The target was protein VraC from Staphylococcus.

Target sequence: MQPYLNDGEETLQVSFSLDEVAQYYSLLKQPTSKTVPPMLCACVWPKFKMFQAFAKETLLLTETVINNFHDIYVENQYTAKLTKIKQRKIKQFIQYTYNLEINKNSIKCINITQIFLERVN

Starting nanobody sequence: DVQLVESGGGLVQAGGSLRLSCAASGFPFIAPLMYWGRQAPGKGREWVSGIAPFPGLTAYAKSVKGRFTISRDNAKNTLYLQMNNLKPEDTALYYCARFGGVGSGPTYWGQGTQVTVSS

Co-folded model of the target and the binder:
């Protein structure tokens, strides 16, 4: 079975621990906050089944767009949704567009949209 | 055992470039956030750049943004730092690290590789 999502989506429940987020701010020598930065939101990718497919070295990340709508707080439950937006062939490459959305009670908090190229040959 | 082994440092003139490598073993390489840090003589450690698990959201310290590029090769379990337009103030011992783990900070790092930038 292909590990890729084909024109579909995958949904998980996630939360971010206070300890993990506090350690991240400490590393950056910034004041501690209970809000979760986008870098840590991106760390939910390994929880998705599709993650193993992205381990191949032939994928090239070409674009990332981050949209912040609401703060994400530690020790709260959120829904993380990974959606394959589109796939198209461009010459010897396949272009993939995926969106990671984290929301609470169907209210969007953050979107991270990423575009990849894979060489076919 | 977790091991992180840095290489690629050296002496380079201002304006030059170097590419650092970090060979990782003993843990699932693609799962954690990885980062580069540096320590100049007589100074504390400074975070330089981090990369989230694949697909590779990145972040940079203001002092290196636009000049340095972090990347990872998951097939080779190797983290990279491409350093362009180097300045004397970039002179430091550079080391890679694994961010976070159960109950610990970035305690898994290598011995580092020295970068010296001459004016």
């Amino acid at each position: 079975m292909q590990p890729y999502l084909n024109d579909g989506e995958e949904t998980l429940q996630v939360s971010f621990s206070l300890d993990e987020v506090a350690q991240y701010y400490s590393l950056l020598k910034q004041p501690t906050s209970k809000t979760v930065p986008p870098m840590l939101c991106a760390c939910v990718w390994p929880k998705f089944k599709m993650f193993q497919a992205f381990a191949k070295e032939t994928l090239l990340l070409t674009e990332t767009v981050i949209n912040n709508f609401h703060d994400i707080y530690v020790e709260n439950q959120y829904t993380a949704k990974l959606t394959k937006i589109k796939q198209r062939k461009i010459k010897q490459f396949i272009q993939y567009t995926y969106n990671l959305e984290i929301n609470k009670n169907s209210i969007k908090c953050i979107n991270i949209t990423q575009i990849f190229l894979e060489r076919v040959n | 055992d977790v091991q992180l082994v840095e290489s690629g440092g050296g002496l380079v003139q201002a304006g030059g470039s170097l590419r650092l490598s970090c060979a990782a073993s003993g843990f699932p390489f693609i799962a954690p956030l990885m980062y580069w840090g540096r320590q100049a003589p007589g100074k504390g450690r400074e975070w330089v750049s981090g990369i989230a698990p694949f697909p590779g959201l990145t972040a940079y310290a203001k002092s290196v943004k636009g000049r340095f590029t972090i990347s990872r090769d998951n097939a080779k379990n190797t983290l990279y730092l491409q350093m362009n337009n180097l300045k004397p103030e970039d002179t430091a011992l550079y080391y890679c690290a694994r961010f976070g783990g159960v109950g610990s900070g970035p305690t898994y790092w290598g011995q580092g590789t020295q970068v010296t930038v001459s004016s």

Nothing here was measured; every structure and every effect on binding is a computed prediction.

## Variant 1: position 100

The binder's glycine 100, in CDR3, was mutated to tyrosine. The glycine had no lasting contact with VraC. The predicted effect on binding was strongly unfavorable, so the starting nanobody remained the best design so far. No reliable bound structure emerged, but a large ring may have been hard to accommodate here.

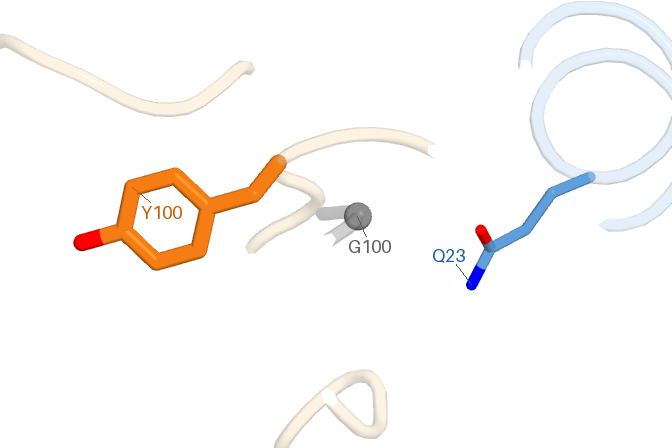
Glycine 100 to tyrosine near target Gln23, with the old residue gray, the new one orange and target residues blue. Dashes in these pictures mark polar contacts in a single prediction; the text follows the consensus of the predictions, so the two can differ.

## Variant 2: positions 30 and 99

Isoleucine 30 to leucine was paired with phenylalanine 99 to asparagine. Ile30, in CDR1, had rested on target Phe51 and Ala55, and Phe99, in CDR3, on target Gln23, Tyr24 and Leu27. Predicted binding deteriorated sharply. The nanobody could not be placed with confidence. A small polar amide probably replaced the ring poorly, although either mutation could have contributed.

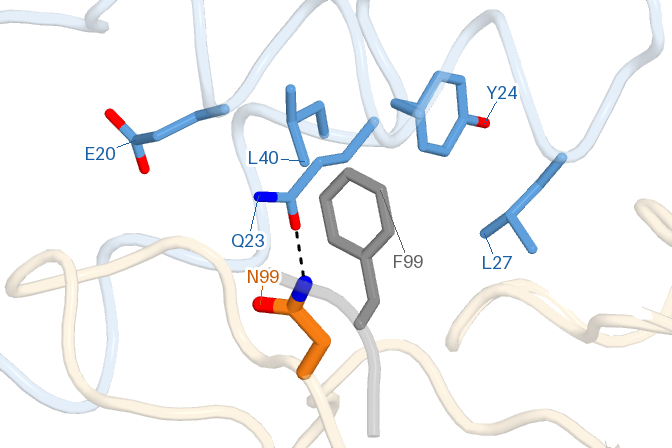
Phenylalanine 99 to asparagine, with target Gln23, Tyr24 and Leu27.

## Variant 3: positions 53 and 99

Phenylalanine 99 to asparagine came next with proline 53 to valine. The CDR2 proline had lain against target Cys43 and Pro46. The computed result read as a large loss in affinity. The new contacts were uncertain; lost loop rigidity, lost aromatic packing or both may have been responsible.

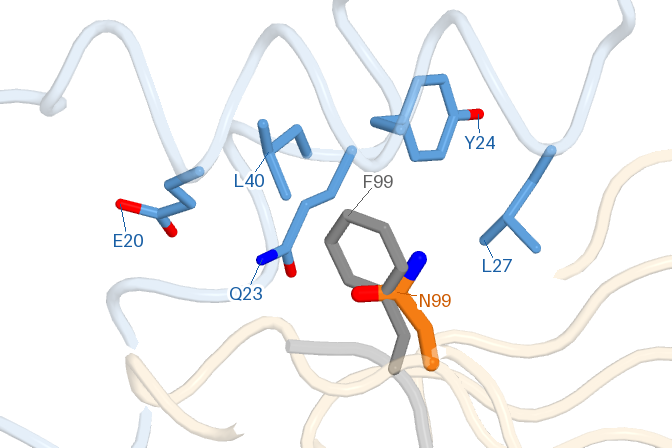
Phenylalanine 99 to asparagine among target Glu20, Gln23, Tyr24, Leu27 and Leu40.

## Variant 4: positions 59 and 99

Alanine 59 to tryptophan accompanied phenylalanine 99 to leucine. Ala59, in CDR2, had only grazed target Met39, while Phe99 had covered the patch around target Tyr24. Modelled binding strength seemed far lower than for the best design so far. No dependable pose resulted. Leucine kept position 99 hydrophobic but lacked a flat ring, and tryptophan may have crowded position 59; their effects could not be separated.

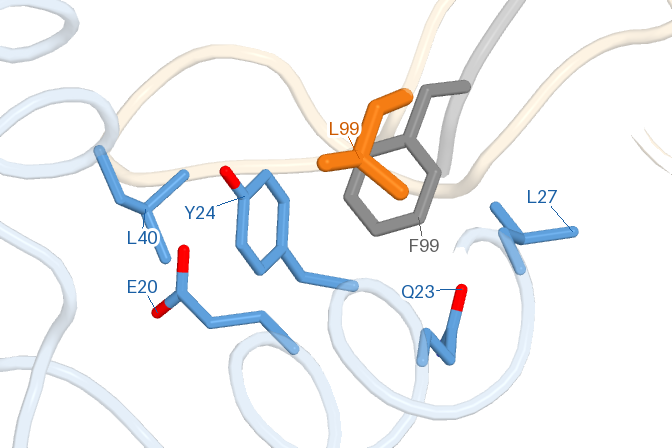
Phenylalanine 99 to leucine beside target Gln23, Tyr24 and Leu27.

## Variant 5: position 33

Leucine 33 to histidine changed a CDR1 residue nestled against target Tyr24, Met39 and Cys43. The predicted verdict was a severely impaired binder. Its placement was unresolved, but a polar imidazole plausibly suited these aromatic and sulfur-containing neighbors poorly.

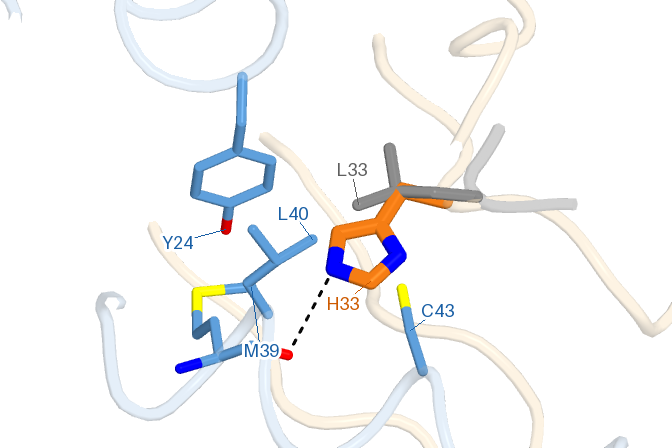
Leucine 33 to histidine, with target Tyr24, Met39 and Cys43.

## Variant 6: positions 57 and 59

Leucine 57 to tyrosine and alanine 59 to phenylalanine put rings into CDR2. Leu57 had contacted target Pro38, Met39 and Ile66, with Ala59 at the edge of the same methionine. Put simply, this binder was predicted to stick much less tightly. With no trustworthy structure, crowding near target Met39 was only a possible explanation.

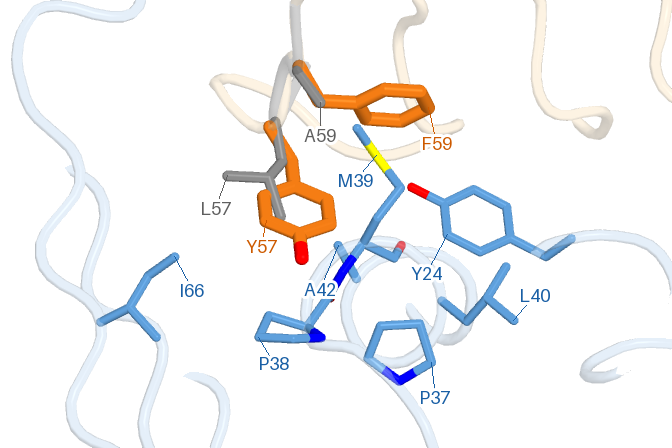
Leucine 57 to tyrosine and alanine 59 to phenylalanine, overlaid on the earlier pose near target Pro38, Met39 and Ile66.

## Variant 7: position 58

The binder's threonine 58, a CDR2 residue that brushed target Met39, became methionine. The prediction showed essentially no effect on binding, and the mutation was not kept. The longer side chain only skimmed target Met39 and Leu61, probably burying too little surface to matter.

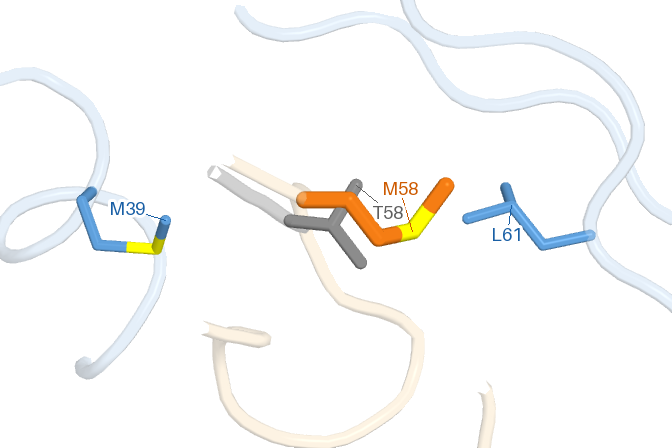
Threonine 58 to methionine near target Met39 and Leu61.

## Variant 8: positions 31 and 52

Alanine 31 to tyrosine in CDR1 was combined with alanine 52 to valine in CDR2. Ala31 had lightly touched target Pro46, and Ala52 target Met39 and Ala42. Binding, as modelled, deteriorated. The complex was too uncertain to assign contacts, though either larger side chain may have lacked room.

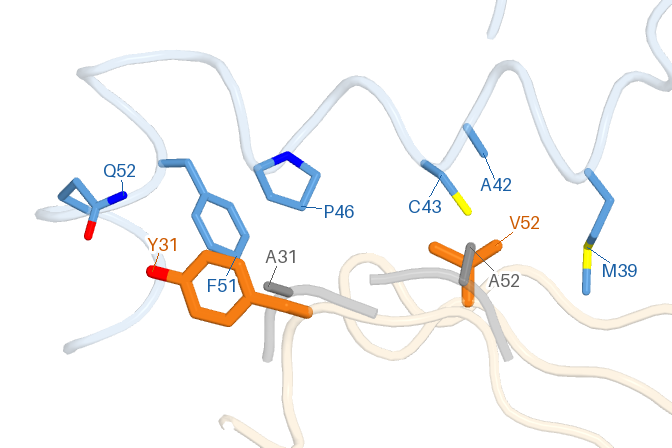
Alanine 31 to tyrosine and alanine 52 to valine, with target Met39, Ala42 and Pro46.

## Variant 9: position 100

Glycine 100 to phenylalanine again replaced the CDR3 residue that lacked a steady partner on VraC. The prediction pointed to a loss in affinity. No clear pose emerged. Since tyrosine had also fared poorly, the likely trouble was the bulky ring they share.

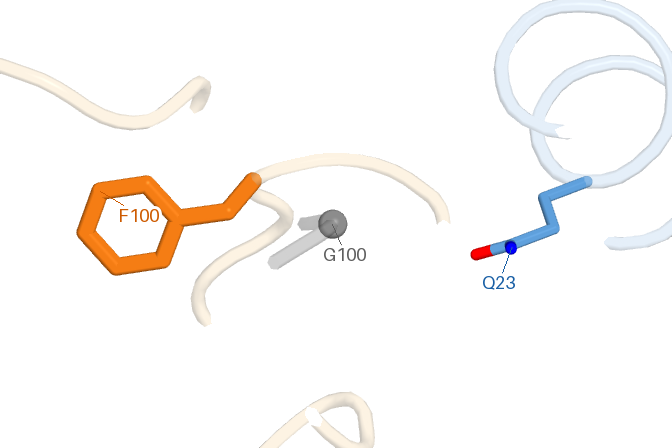
Glycine 100 to phenylalanine, overlaid on the earlier pose near target Gln23.

## Variant 10: position 33

Leucine 33 to isoleucine reshaped the side chain facing target Tyr24, Met39 and Cys43. Computed binding strength seemed lower than for the best design so far. The contacts could not be established. The loss was smaller than with histidine, suggesting that hydrophobicity helped but that leucine's branching pattern also mattered.

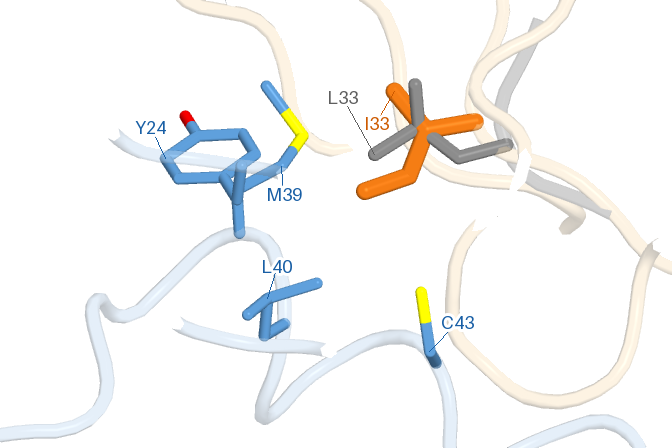
Leucine 33 to isoleucine among target Tyr24, Met39, Leu40 and Cys43.

## Variant 11: positions 55 and 99

Proline 55 to valine came with phenylalanine 99 to leucine. Pro55, in CDR2, had sat against target Trp45, Gln114 and Phe116, and Phe99 against target Gln23, Tyr24 and Leu27. The computed verdict was an impaired binder, leaving the starting sequence in place. The bound arrangement was unclear. Each mutation removed a ring from beside a target aromatic, and either could have loosened the fit.

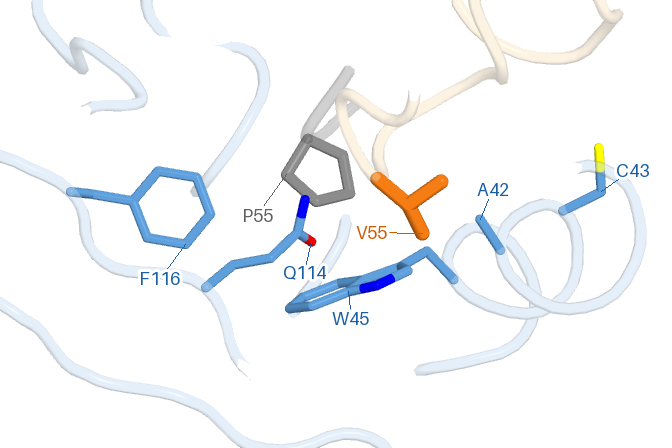
Proline 55 to valine, overlaid on the earlier pose near target Trp45, Gln114 and Phe116.

## Variant 12: position 54

The binder's phenylalanine 54, in CDR2, was mutated to proline. It had pressed against the target's Phe51, Phe54 and Leu59. In plain terms, the nanobody was predicted to stick far more tightly, and it became the best design so far.

Pro54 kept only the contact with target Phe51, and binder Phe99 lost its packing against target Leu27, so the contacts did not explain the gain. Proline restricts backbone motion, and the run of Pro53, Pro54 and Pro55 may have held CDR2 in a shape that suited VraC.

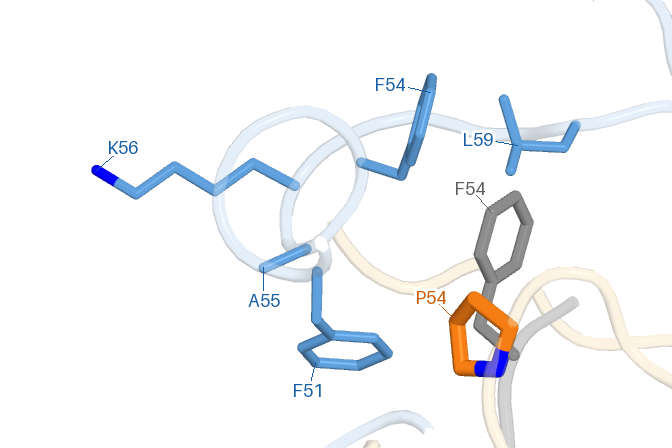
Binder phenylalanine 54 to proline, with target Phe51, Phe54 and Leu59.

## Variant 13: position 59

On the Pro54 design, alanine 59 to tyrosine replaced a methyl group that just reached target Met39. The predicted effect was strongly unfavorable. Tyrosine made only glancing contact with target Leu28 and Met39, adding bulk without a snug fit. This single mutation suggested that large rings were unsuitable here, consistent with the earlier pairs containing tryptophan or phenylalanine.

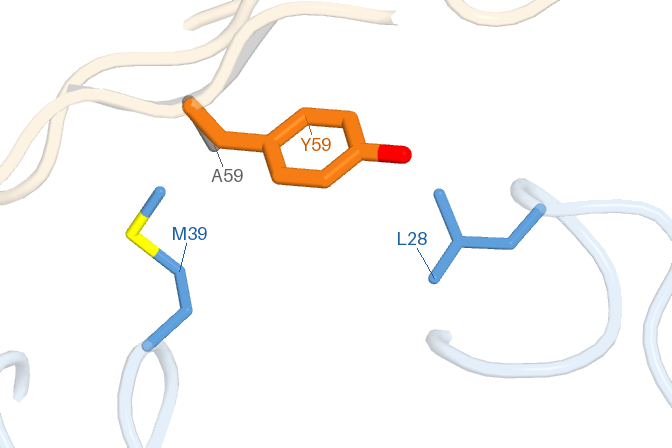
Alanine 59 to tyrosine near target Leu28 and Met39.

## Variant 14: positions 31 and 57

Alanine 31 to methionine was paired with leucine 57 to valine. Ala31 had grazed target Pro46, while Leu57, in the Pro54 design, lay against target Met39, Ala42 and Thr64. Predicted binding deteriorated. Met31 settled onto target Pro46, but Val57 kept only target Met39 and Ala42. Its shorter reach may have outweighed any benefit from methionine, although neither mutation was tested alone.

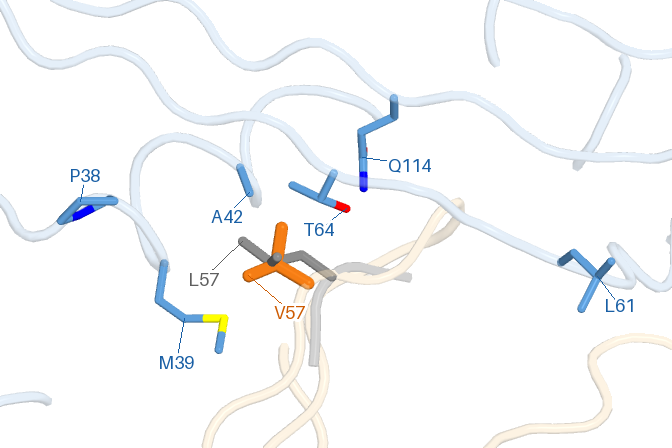
Leucine 57 to valine, with target Met39, Ala42 and Thr64.

## Variant 15: positions 31 and 100

Alanine 31 to arginine came with glycine 100 to proline. In the Pro54 design, Ala31 made marginal contact with target Pro46, and Gly100 with target Gln23. The prediction read as a gain in affinity, and both mutations joined Pro54 in the best design so far.

Arg31 formed a hydrogen bond to the backbone of target Pro46, and Pro100 rested on target Glu20. Binder Leu33 exchanged target Tyr24 for Cys43, and binder Phe99 gained target Leu40. Arginine's long reach to a backbone oxygen could have helped, as could a compact proline stiffening CDR3, but neither could be credited alone.

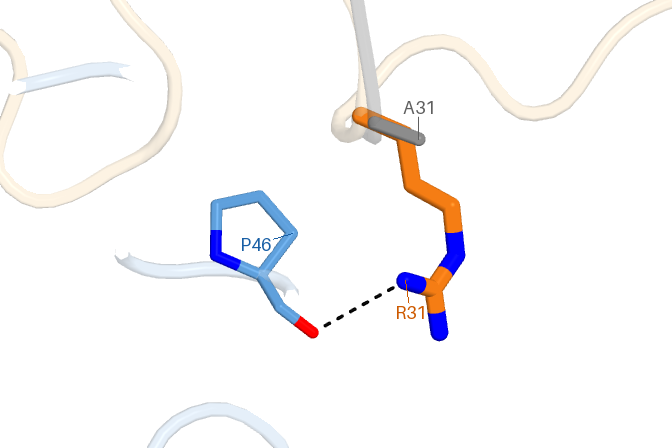
Alanine 31 to arginine beside target Pro46.

## Variant 16: position 99

Phenylalanine 99 to tryptophan enlarged a ring that now contacted target Glu20, Gln23, Tyr24 and Leu40. Predicted binding strength seemed lower than for the best design so far. Tryptophan lost target Gln23 while retaining the others, suggesting that the broader indole fitted less neatly.

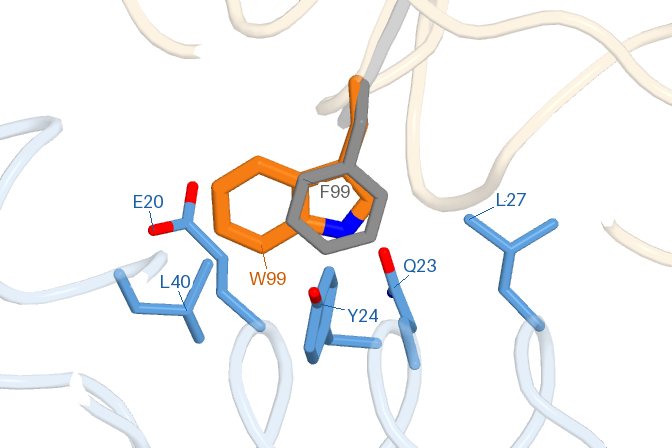
Phenylalanine 99 to tryptophan among target Glu20, Gln23, Tyr24 and Leu40.

## Variant 17: position 56

Glycine 56 to valine added a side chain where CDR2 had skimmed target Leu61 and Gln114. The modelled verdict was a greatly impaired binder, and the mutation was dropped. Val56 leaned on target Leu61, while binder Leu57 gained target Pro38 and lost Thr64. Glycine permits backbone angles that valine resists, so the added contact may have come at the cost of a distorted loop.

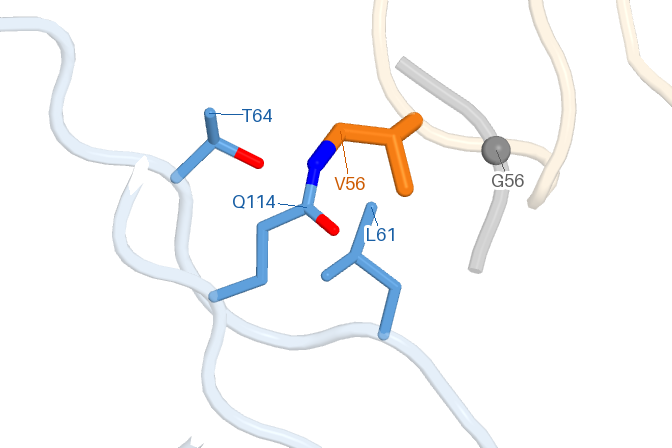
Glycine 56 to valine, with target Leu61, Thr64 and Gln114.

## The resulting design

The best design overall carried alanine 31 to arginine, phenylalanine 54 to proline and glycine 100 to proline. It was predicted to bind far better than the start, with a confidently modelled interface.

Final sequence: DVQLVESGGGLVQAGGSLRLSCAASGFPFIRPLMYWGRQAPGKGREWVSGIAPPPGLTAYAKSVKGRFTISRDNAKNTLYLQMNNLKPEDTALYYCARFPGVGSGPTYWGQGTQVTVSS

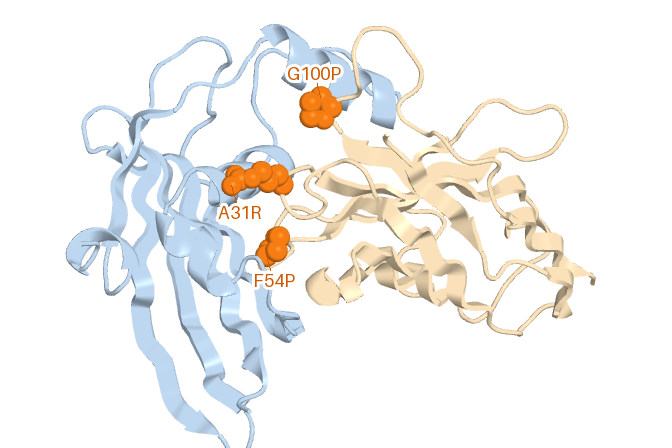
The final complex, with VraC pale blue, the nanobody pale orange and the mutated side chains as orange spheres.

## What the predictions favored

The predictions favored a largely hydrophobic, closely fitted interface. In CDR2, prolines at 53, 54 and 55 together covered target Cys43, Trp45, Pro46, Phe51, Gln114 and Phe116, while leucine at 57 spanned target Met39, Ala42, Thr64 and Ile66. Leucine was preferred at binder position 33, against target Met39 and Cys43, and phenylalanine at 99, against target Glu20, Gln23, Tyr24 and Leu40. A hydrogen-bonding arginine at 31 and a compact proline at 100 were favored as a pair.

Around these, binder Ile30 met target Phe51 and Ala55, binder Tyr35 and Trp47 covered target Leu27, and binder Arg45 and Asp73 made hydrogen bonds with target Lys29 and Thr58, respectively. None of these was varied alone.

The predictions argued against large aromatics at binder positions 59 and 100, histidine or isoleucine at 33, tryptophan at 99, and valine in place of Gly56. Loop shape and fit appeared to count for more than added bulk.